# Substitutions in a minibinder against a Verticillium cyanovirin-N domain-containing protein

Target, a Cyanovirin-N domain-containing protein from Verticillium: MHVTKSLTALLALSTGAVSYKIRIFSSRDCSAGGGAAQEINVEDNTCRWNDNLRVNARSFRVLAYGAGRQRAEFYDSGCFPGTSAVIQSFWADGGSDQFKKDRCINLSRVARAYASWSR

Starting binder: MKYTVLILKSKSGKEIELYVDPKEKRIMPSQNDLKFLKSDPELMERYEELKKKFEENPDLSDFETKIIDN

Here is the predicted structure of the unmutated complex.
């Protein structure tokens, strides 16, 4: 590995934001025939709300896990933790029985915003 | 619904709204605003200072805030 000149750049890239990635569906049961779908990433310790979200999600499929101890949190409005806006939250790091790669999850309410709050 | 957010201002006067969790002593930007912070090292430094201050004292009365209507 001859990267002495690039070490700082590599460390910056490797320590950059880590995202969980999901495919969201306007239908239940992750059905492409029932409506639109979209792949989104959600960076740790950010909110994604009104940010190139073309789907009001009724279900989602996990495509990639986030960092260790990253939480995924889903909201029916904006990123307002500790309020009634929260639909559901999960460990996004692979430690949840529900938030598992390629599994379809149905939401109890329509999700319009997504965040992470690492612990 | 009305929610309180923290305000971080750039030297040019651009306002960045920060979502708050006082119980967990955390703040976070929108994903789009994080991209802007990453492009402005001085503003990123001020964000990190604000984040540390909020982690030490999560009393919203000690910060510049704004009410947003959802």
């Amino acid at each position: 590995m001859h990267v002495t000149k690039s070490l700082t750049a590599l460390l910056a890239l490797s320590t950059g934001a880590v995202s969980y990635k999901i495919r969201i569906f306007s239908s239940r049961d992750c059905s492409a025939g029932g409506g639109a779908a979209q792949e989104i990433n959600v960076e740790d310790n950010t909110c994604r709300w009104n940010d190139n979200l073309r789907v009001n999600a009724r279900s989602f499929r996990v495509l990639a896990y986030g960092a260790g101890r990253q939480r995924a949190e889903f909201y029916d409005s904006g990123c307002f933790p500790g309020t009634s806006a929260v639909i559901q939250s999960f460990w996004a790091d692979g430690g949840s029985d529900q938030f598992k790669k390629d599994r379809c999850i149905n939401l109890s309410r329509v999700a319009r915003a997504y965040a992470s709050w690492s612990r | 619904m009305k929610y309180t957010v923290l305000i971080l201002k750039s030297k040019s006067g651009k306002e960045i709204e920060l979502y708050v969790d006082p119980k967990e002593k955390r703040i976070m930007p929108s994903q789009n605003d994080l991209k802007f912070l990453k492009s402005d090292p001085e503003l990123m430094e001020r964000y990190e200072e604000l984040k540390k201050k909020f982690e030490e004292n999560p009393d919203l009365s000690d910060f510049e805030t704004k009410i947003i209507d959802n």

All structures and binding effects here are predictions from modelled interfaces, not measurements.

## S30V/F36A

Problem: Is S30V/F36A harmful or helpful to the complex?

Solution: Harmful, by prediction. In a binder loop, V30 rests against target C47, which S30 only grazed along with T46. Meanwhile, binder Y19 loses target C47 and C79. Position 36, in the first helix, has no steady target contact either way. The lost tyrosine packing may explain the decline, but neither substitution can be singled out. The starting binder remains the baseline.

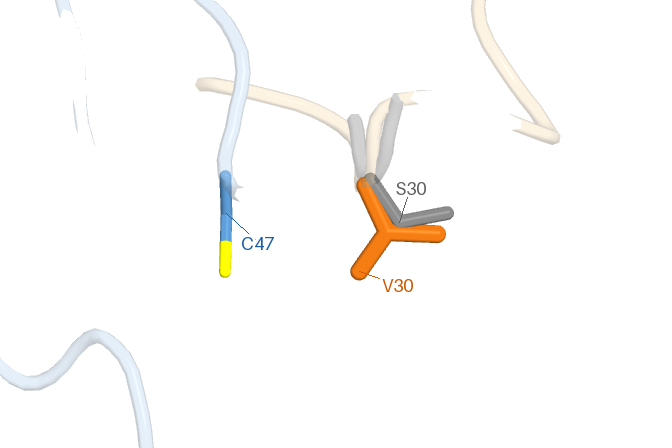
S30V beside target C47, with the old side chain gray, the new one orange and target residues blue. Here and below, any dashes link polar atoms that lie close in one sampled model; the discussion ignores those that don't recur across predictions.

## Q31G

Problem: Rank Q31G against the baseline: which binds more strongly?

Solution: The baseline is predicted to. Q31, in the binder's first helix, hydrogen-bonds to target T46 and the backbones of N41, E43 and C47, and lies against E43 and R48. With glycine, no reliable binding arrangement emerges. Removing the side chain probably removes an anchor, and glycine may also destabilize the helix.

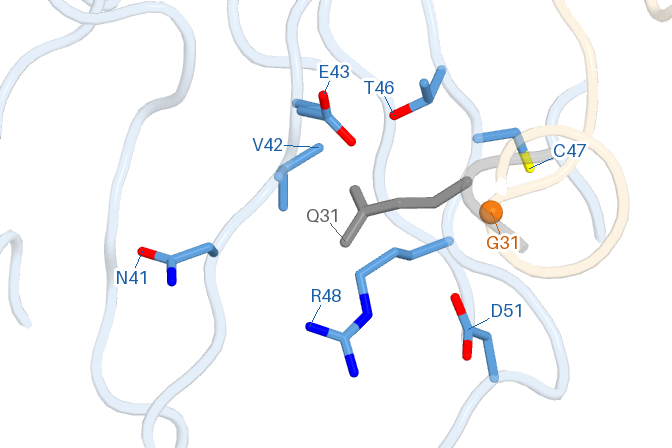
Q31G with target N41, E43, T46, C47 and R48.

## L34A

Problem: How does L34A compare with the baseline?

Solution: It is predicted to outperform it by a wide margin. L34, in the binder's first helix, presses against target E43 and T46, whereas alanine just brushes T46. Less contact can be useful: a bulky hydrophobic group may crowd this polar patch, while alanine is small and favors helices. L34A enters the baseline.

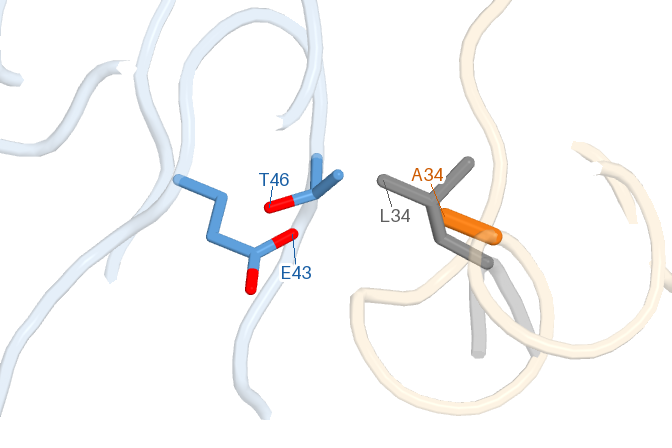
L34A with target E43 and T46.

## N32K/K51R

Problem: Would N32K/K51R tighten or loosen the grip on the target?

Solution: Tighten it, the prediction says. In the binder's first helix, N32 hydrogen-bonds to target D51, which K32 only skims. Position 51, in the binder's second helix, has no steady target contact before or after. A positive charge near an aspartate could help, but the contacts do not explain the gain or assign credit. Both substitutions are carried forward.

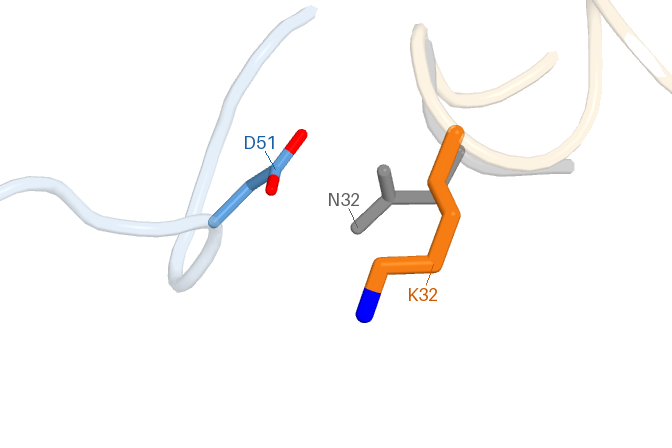
N32K beside target D51.

## M28S

Problem: Does M28S help or harm the complex?

Solution: It is predicted to harm it greatly. From the binder's third strand, M28 spreads across target N45, T46, C47, A115 and W117. Serine retains only W117. A long, flexible, nonpolar side chain apparently fills a space that a short polar one cannot.

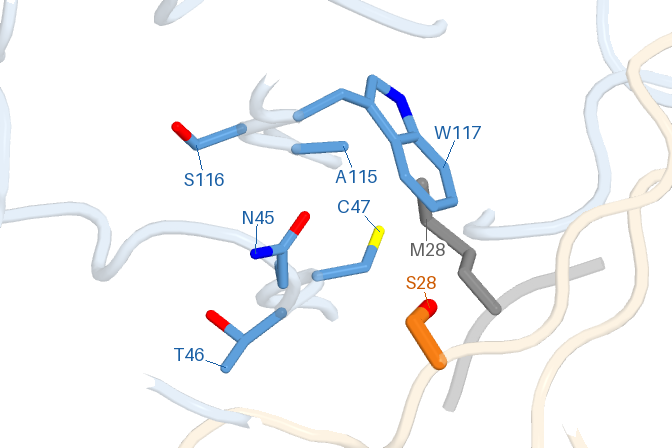
M28S with target N45, T46, C47, A115 and W117.

## R26Y

Problem: Which binds more strongly, R26Y or the baseline?

Solution: The baseline appears stronger in the model. R26, on the binder's third strand, lies against target W117 and forms a salt bridge with E73. Tyrosine keeps W117 and adds packing and a hydrogen bond with target R119, but loses the bridge. Those additions may not make up for replacing a flexible, positive side chain with a rigid, neutral ring.

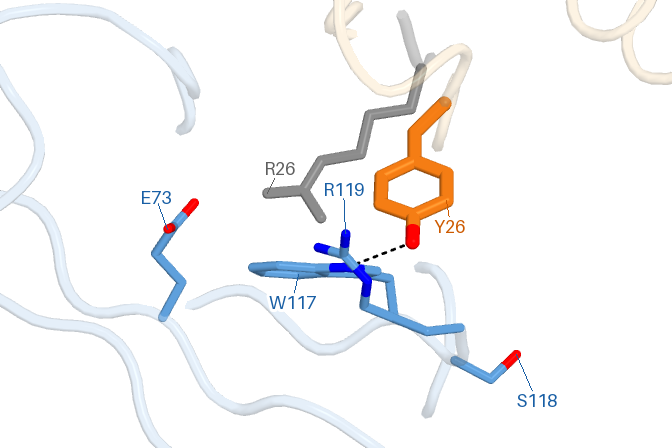
R26Y with target E73, W117 and R119.

## Y19D

Problem: How does Y19D affect the binder relative to the baseline?

Solution: It is expected to underperform badly. Y19, on the binder's second strand, nestles among target C47, W49, C79 and F80. With aspartate, the model cannot place the binder confidently. This hydrophobic patch likely needs a broad side chain, and burying a small charged group there would be costly.

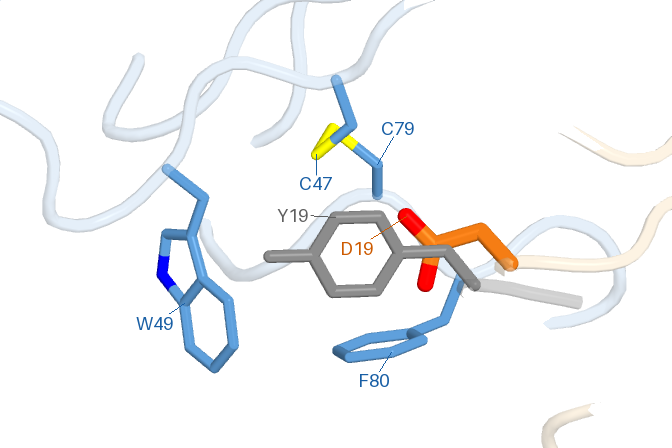
Y19D with target C47, W49, C79 and F80.

## Q31E

Problem: Would Q31E tighten or loosen the hold?

Solution: Loosen it considerably, by prediction. Binder E31 keeps backbone hydrogen bonds with target E43 and C47 and gains a salt bridge with R48, while binder D21 picks up target W117. However, the hydrogen bonds to target N41 and T46 disappear, and the new charge sits near acidic E43 and D51. Repulsion and the loss of glutamine's hydrogen-bond donor probably outweigh the bridge.

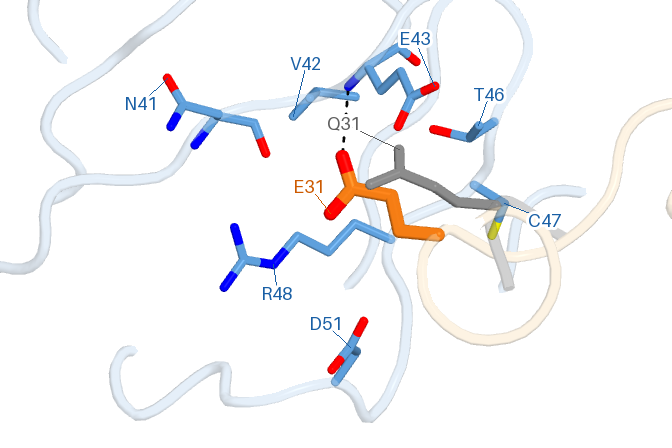
Q31E with target N41, E43, T46, C47, R48 and D51.

## D21F

Problem: Is D21F harmful or helpful?

Solution: Neither; the prediction is roughly neutral. D21, on the binder's second strand, touches target P81, whereas phenylalanine meets C47, Y75 and C79. The binder shifts: its M1 gains target W49 and F80, its Y3 trades T83 for W49, and its Y19 loses F80. Gains and losses seem to cancel, and the baseline stands.

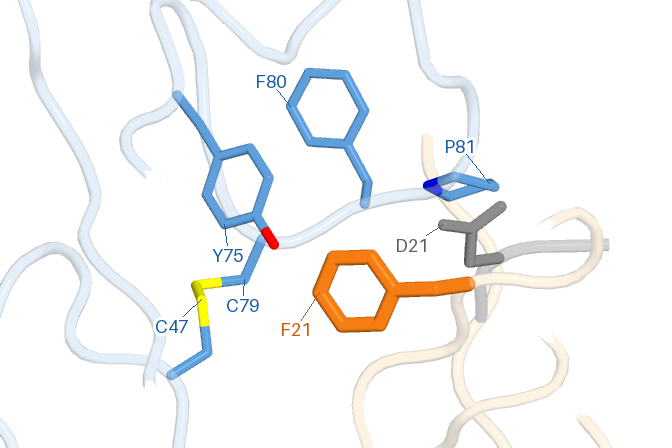
D21F with target C47, Y75, C79 and P81.

## Y19P

Problem: Rank Y19P against the baseline for binding strength.

Solution: The baseline is predicted to be far stronger. Of the target patch that tyrosine covers, proline only grazes C79. The binder moves, its Y3 leaving target T83 and its M28 leaving N45 and T46. Like aspartate, proline lacks the broad aromatic surface this site seems to need, and it may distort the strand too.

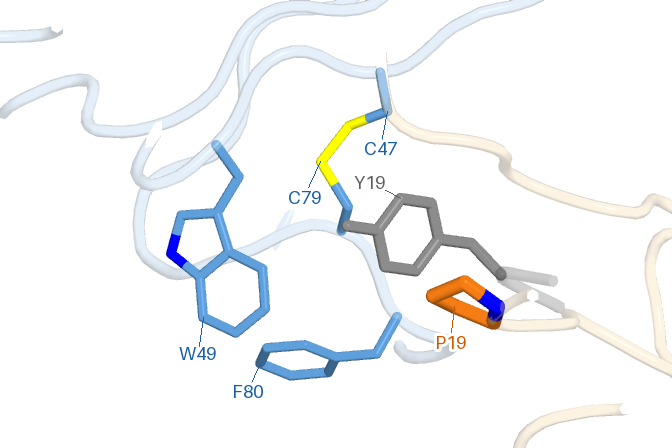
Y19P with target C47, W49, C79 and F80.

## V5W/M28N

Problem: Evaluate V5W/M28N against the baseline.

Solution: It probably underperforms, according to the model. On the binder's first strand, V5 scarcely reaches target F80, while tryptophan settles against both W49 and F80. Binder K32 also gains target D51. Yet binder N28 keeps only target N45 and W117, giving up T46, C47 and A115. Given M28S, losing methionine is the likely cost, though the effect of V5W alone is unknown.

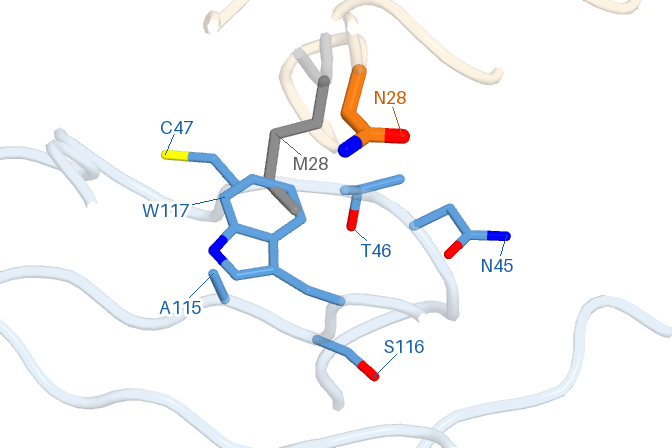
M28N with target N45, T46, C47, A115 and W117.

## D21L

Problem: Does D21L make the grip tighter or looser?

Solution: Much looser, in the prediction. Binder L21 keeps target P81 and adds F80. The binder shifts again, its M1 gaining target W49 and F80 and its Y3 exchanging T83 for W49. These contacts do not explain why leucine fares so much worse than phenylalanine, but added hydrophobic contact evidently guarantees nothing here.

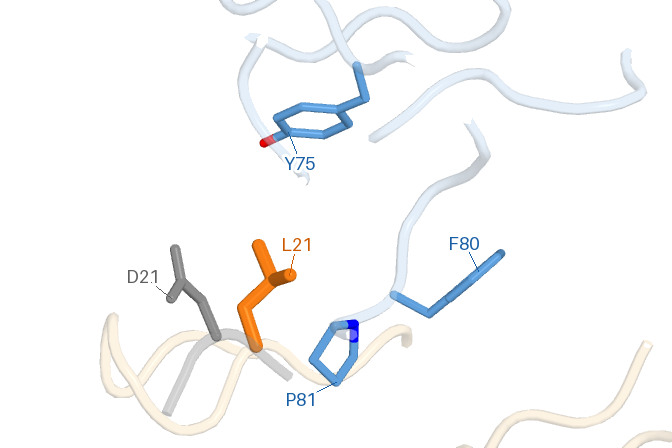
D21L with target Y75, F80 and P81.

## Q31N

Problem: Is Q31N helpful or harmful to binding?

Solution: Very harmful, as computed. Binder N31 preserves hydrogen bonds to target T46 and the backbones of E43 and C47, but loses the bond to N41 and leans on R48 instead of E43. Binder Y3 gains target W49. Asparagine offers the same amide on a chain one carbon shorter, so reach appears to matter as well as chemistry.

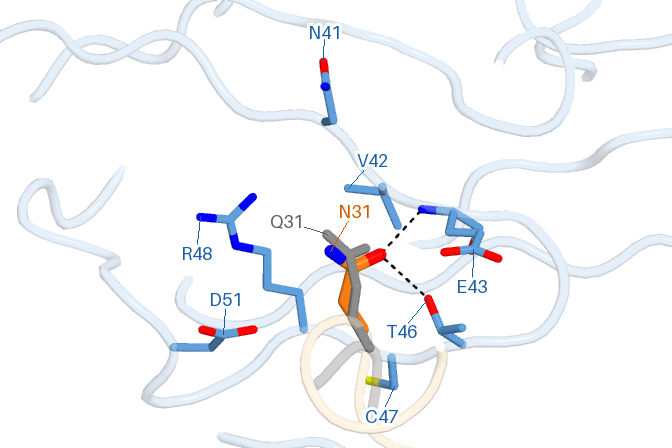
Q31N with target N41, E43, T46, C47 and R48.

## R26K

Problem: Between R26K and the baseline, which binds more strongly?

Solution: The variant is predicted to be far stronger. Binder K26 stays against target W117 but loses the salt bridge to E73. Elsewhere, binder D21 gains target W117, binder E24 meets target R119, and binder K32 meets target D51. The slimmer lysine may let its neighbors settle closer. Since tyrosine also loses the bridge, that loss alone cannot explain either result. R26K joins the baseline.

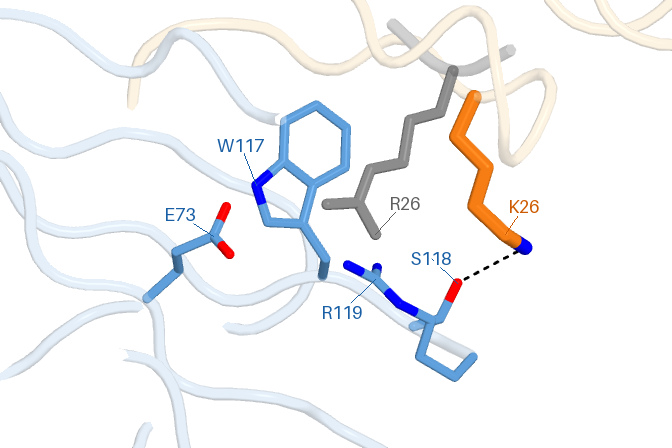
R26K with target E73, W117 and R119.

## K35L

Problem: How does K35L fare against the baseline?

Solution: It is predicted to fall far short. K35, in the binder's first helix, lightly touches target E43, and leucine has no steady target contact. So small a contact change hardly explains the drop, although losing a positive charge near the glutamate may contribute.

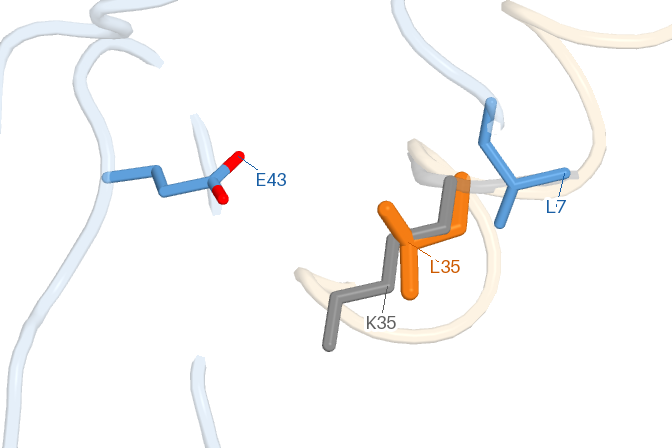
K35L with target L7 and E43.

## P29R

Problem: Would P29R strengthen or weaken the hold?

Solution: Weaken it, by prediction. This binder loop position keeps its backbone hydrogen bond with target C47. Binder K26, Q31 and N70 gain target E73, R48 and F80, respectively, but binder Y19 loses C47 and F80, and binder D21 loses W117. Proline's rigidity may help hold the nearby strands in place.

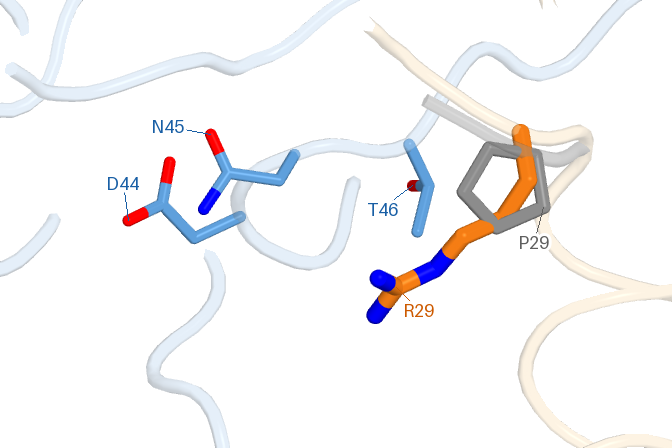
P29R with target D44, N45 and T46.

## A34E

Problem: Is A34E harmful or helpful to the complex?

Solution: Severely harmful, the model suggests. Binder A34 just brushes target T46, and with glutamate no dependable placement is found. The substitution restores bulk where leucine was already less favorable, and probably brings negative charge near target E43 and D44. Alanine stays.

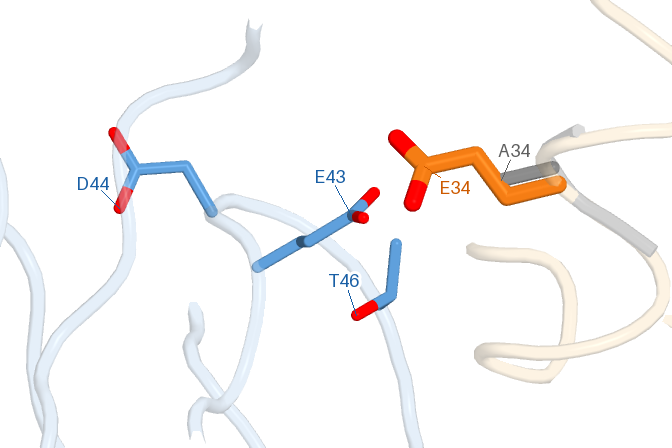
A34E overlaid on the baseline's pose, with target E43, D44 and T46.

## The resulting binder and the target's preferences

The best design overall carries R26K/N32K/L34A/K51R. It is predicted to bind far better than the start, with a confidently modelled interface.

Final binder: MKYTVLILKSKSGKEIELYVDPKEKKIMPSQKDAKFLKSDPELMERYEELRKKFEENPDLSDFETKIIDN

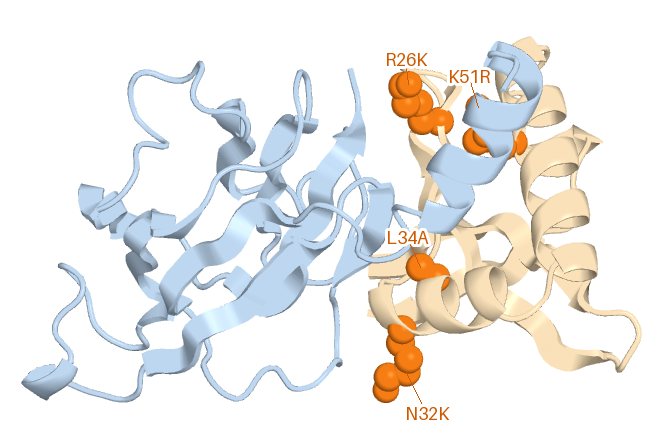
The whole final complex, with the target pale blue, the binder pale orange and side chains that differ from the start as orange spheres.

The predictions favor an interface carried by binder positions 19, 28 and 31. Position 19 suits a broad aromatic against target C47, W49, C79 and F80, with binder Y3 also covering F80. Position 28 suits a long nonpolar side chain spanning target N45 to W117. Position 31 suits glutamine, whose length and neutral amide serve the backbone around target N41 and E43.

Around that core, they favor proline at binder position 29, lysine at 26 beside target W117, and a small residue at 34. Lysines at 32 and 35 sit near target D51 and E43, although K32 is supported only together with K51R. Aspartate serves at binder position 21, where it ends up forming a salt bridge with target R119.

The predictions disfavor shrinking the core side chains, placing acids at binder positions 19, 31 or 34, and using leucine at 21, 34 or 35. An extra contact or salt bridge seems worth little when it disturbs the core.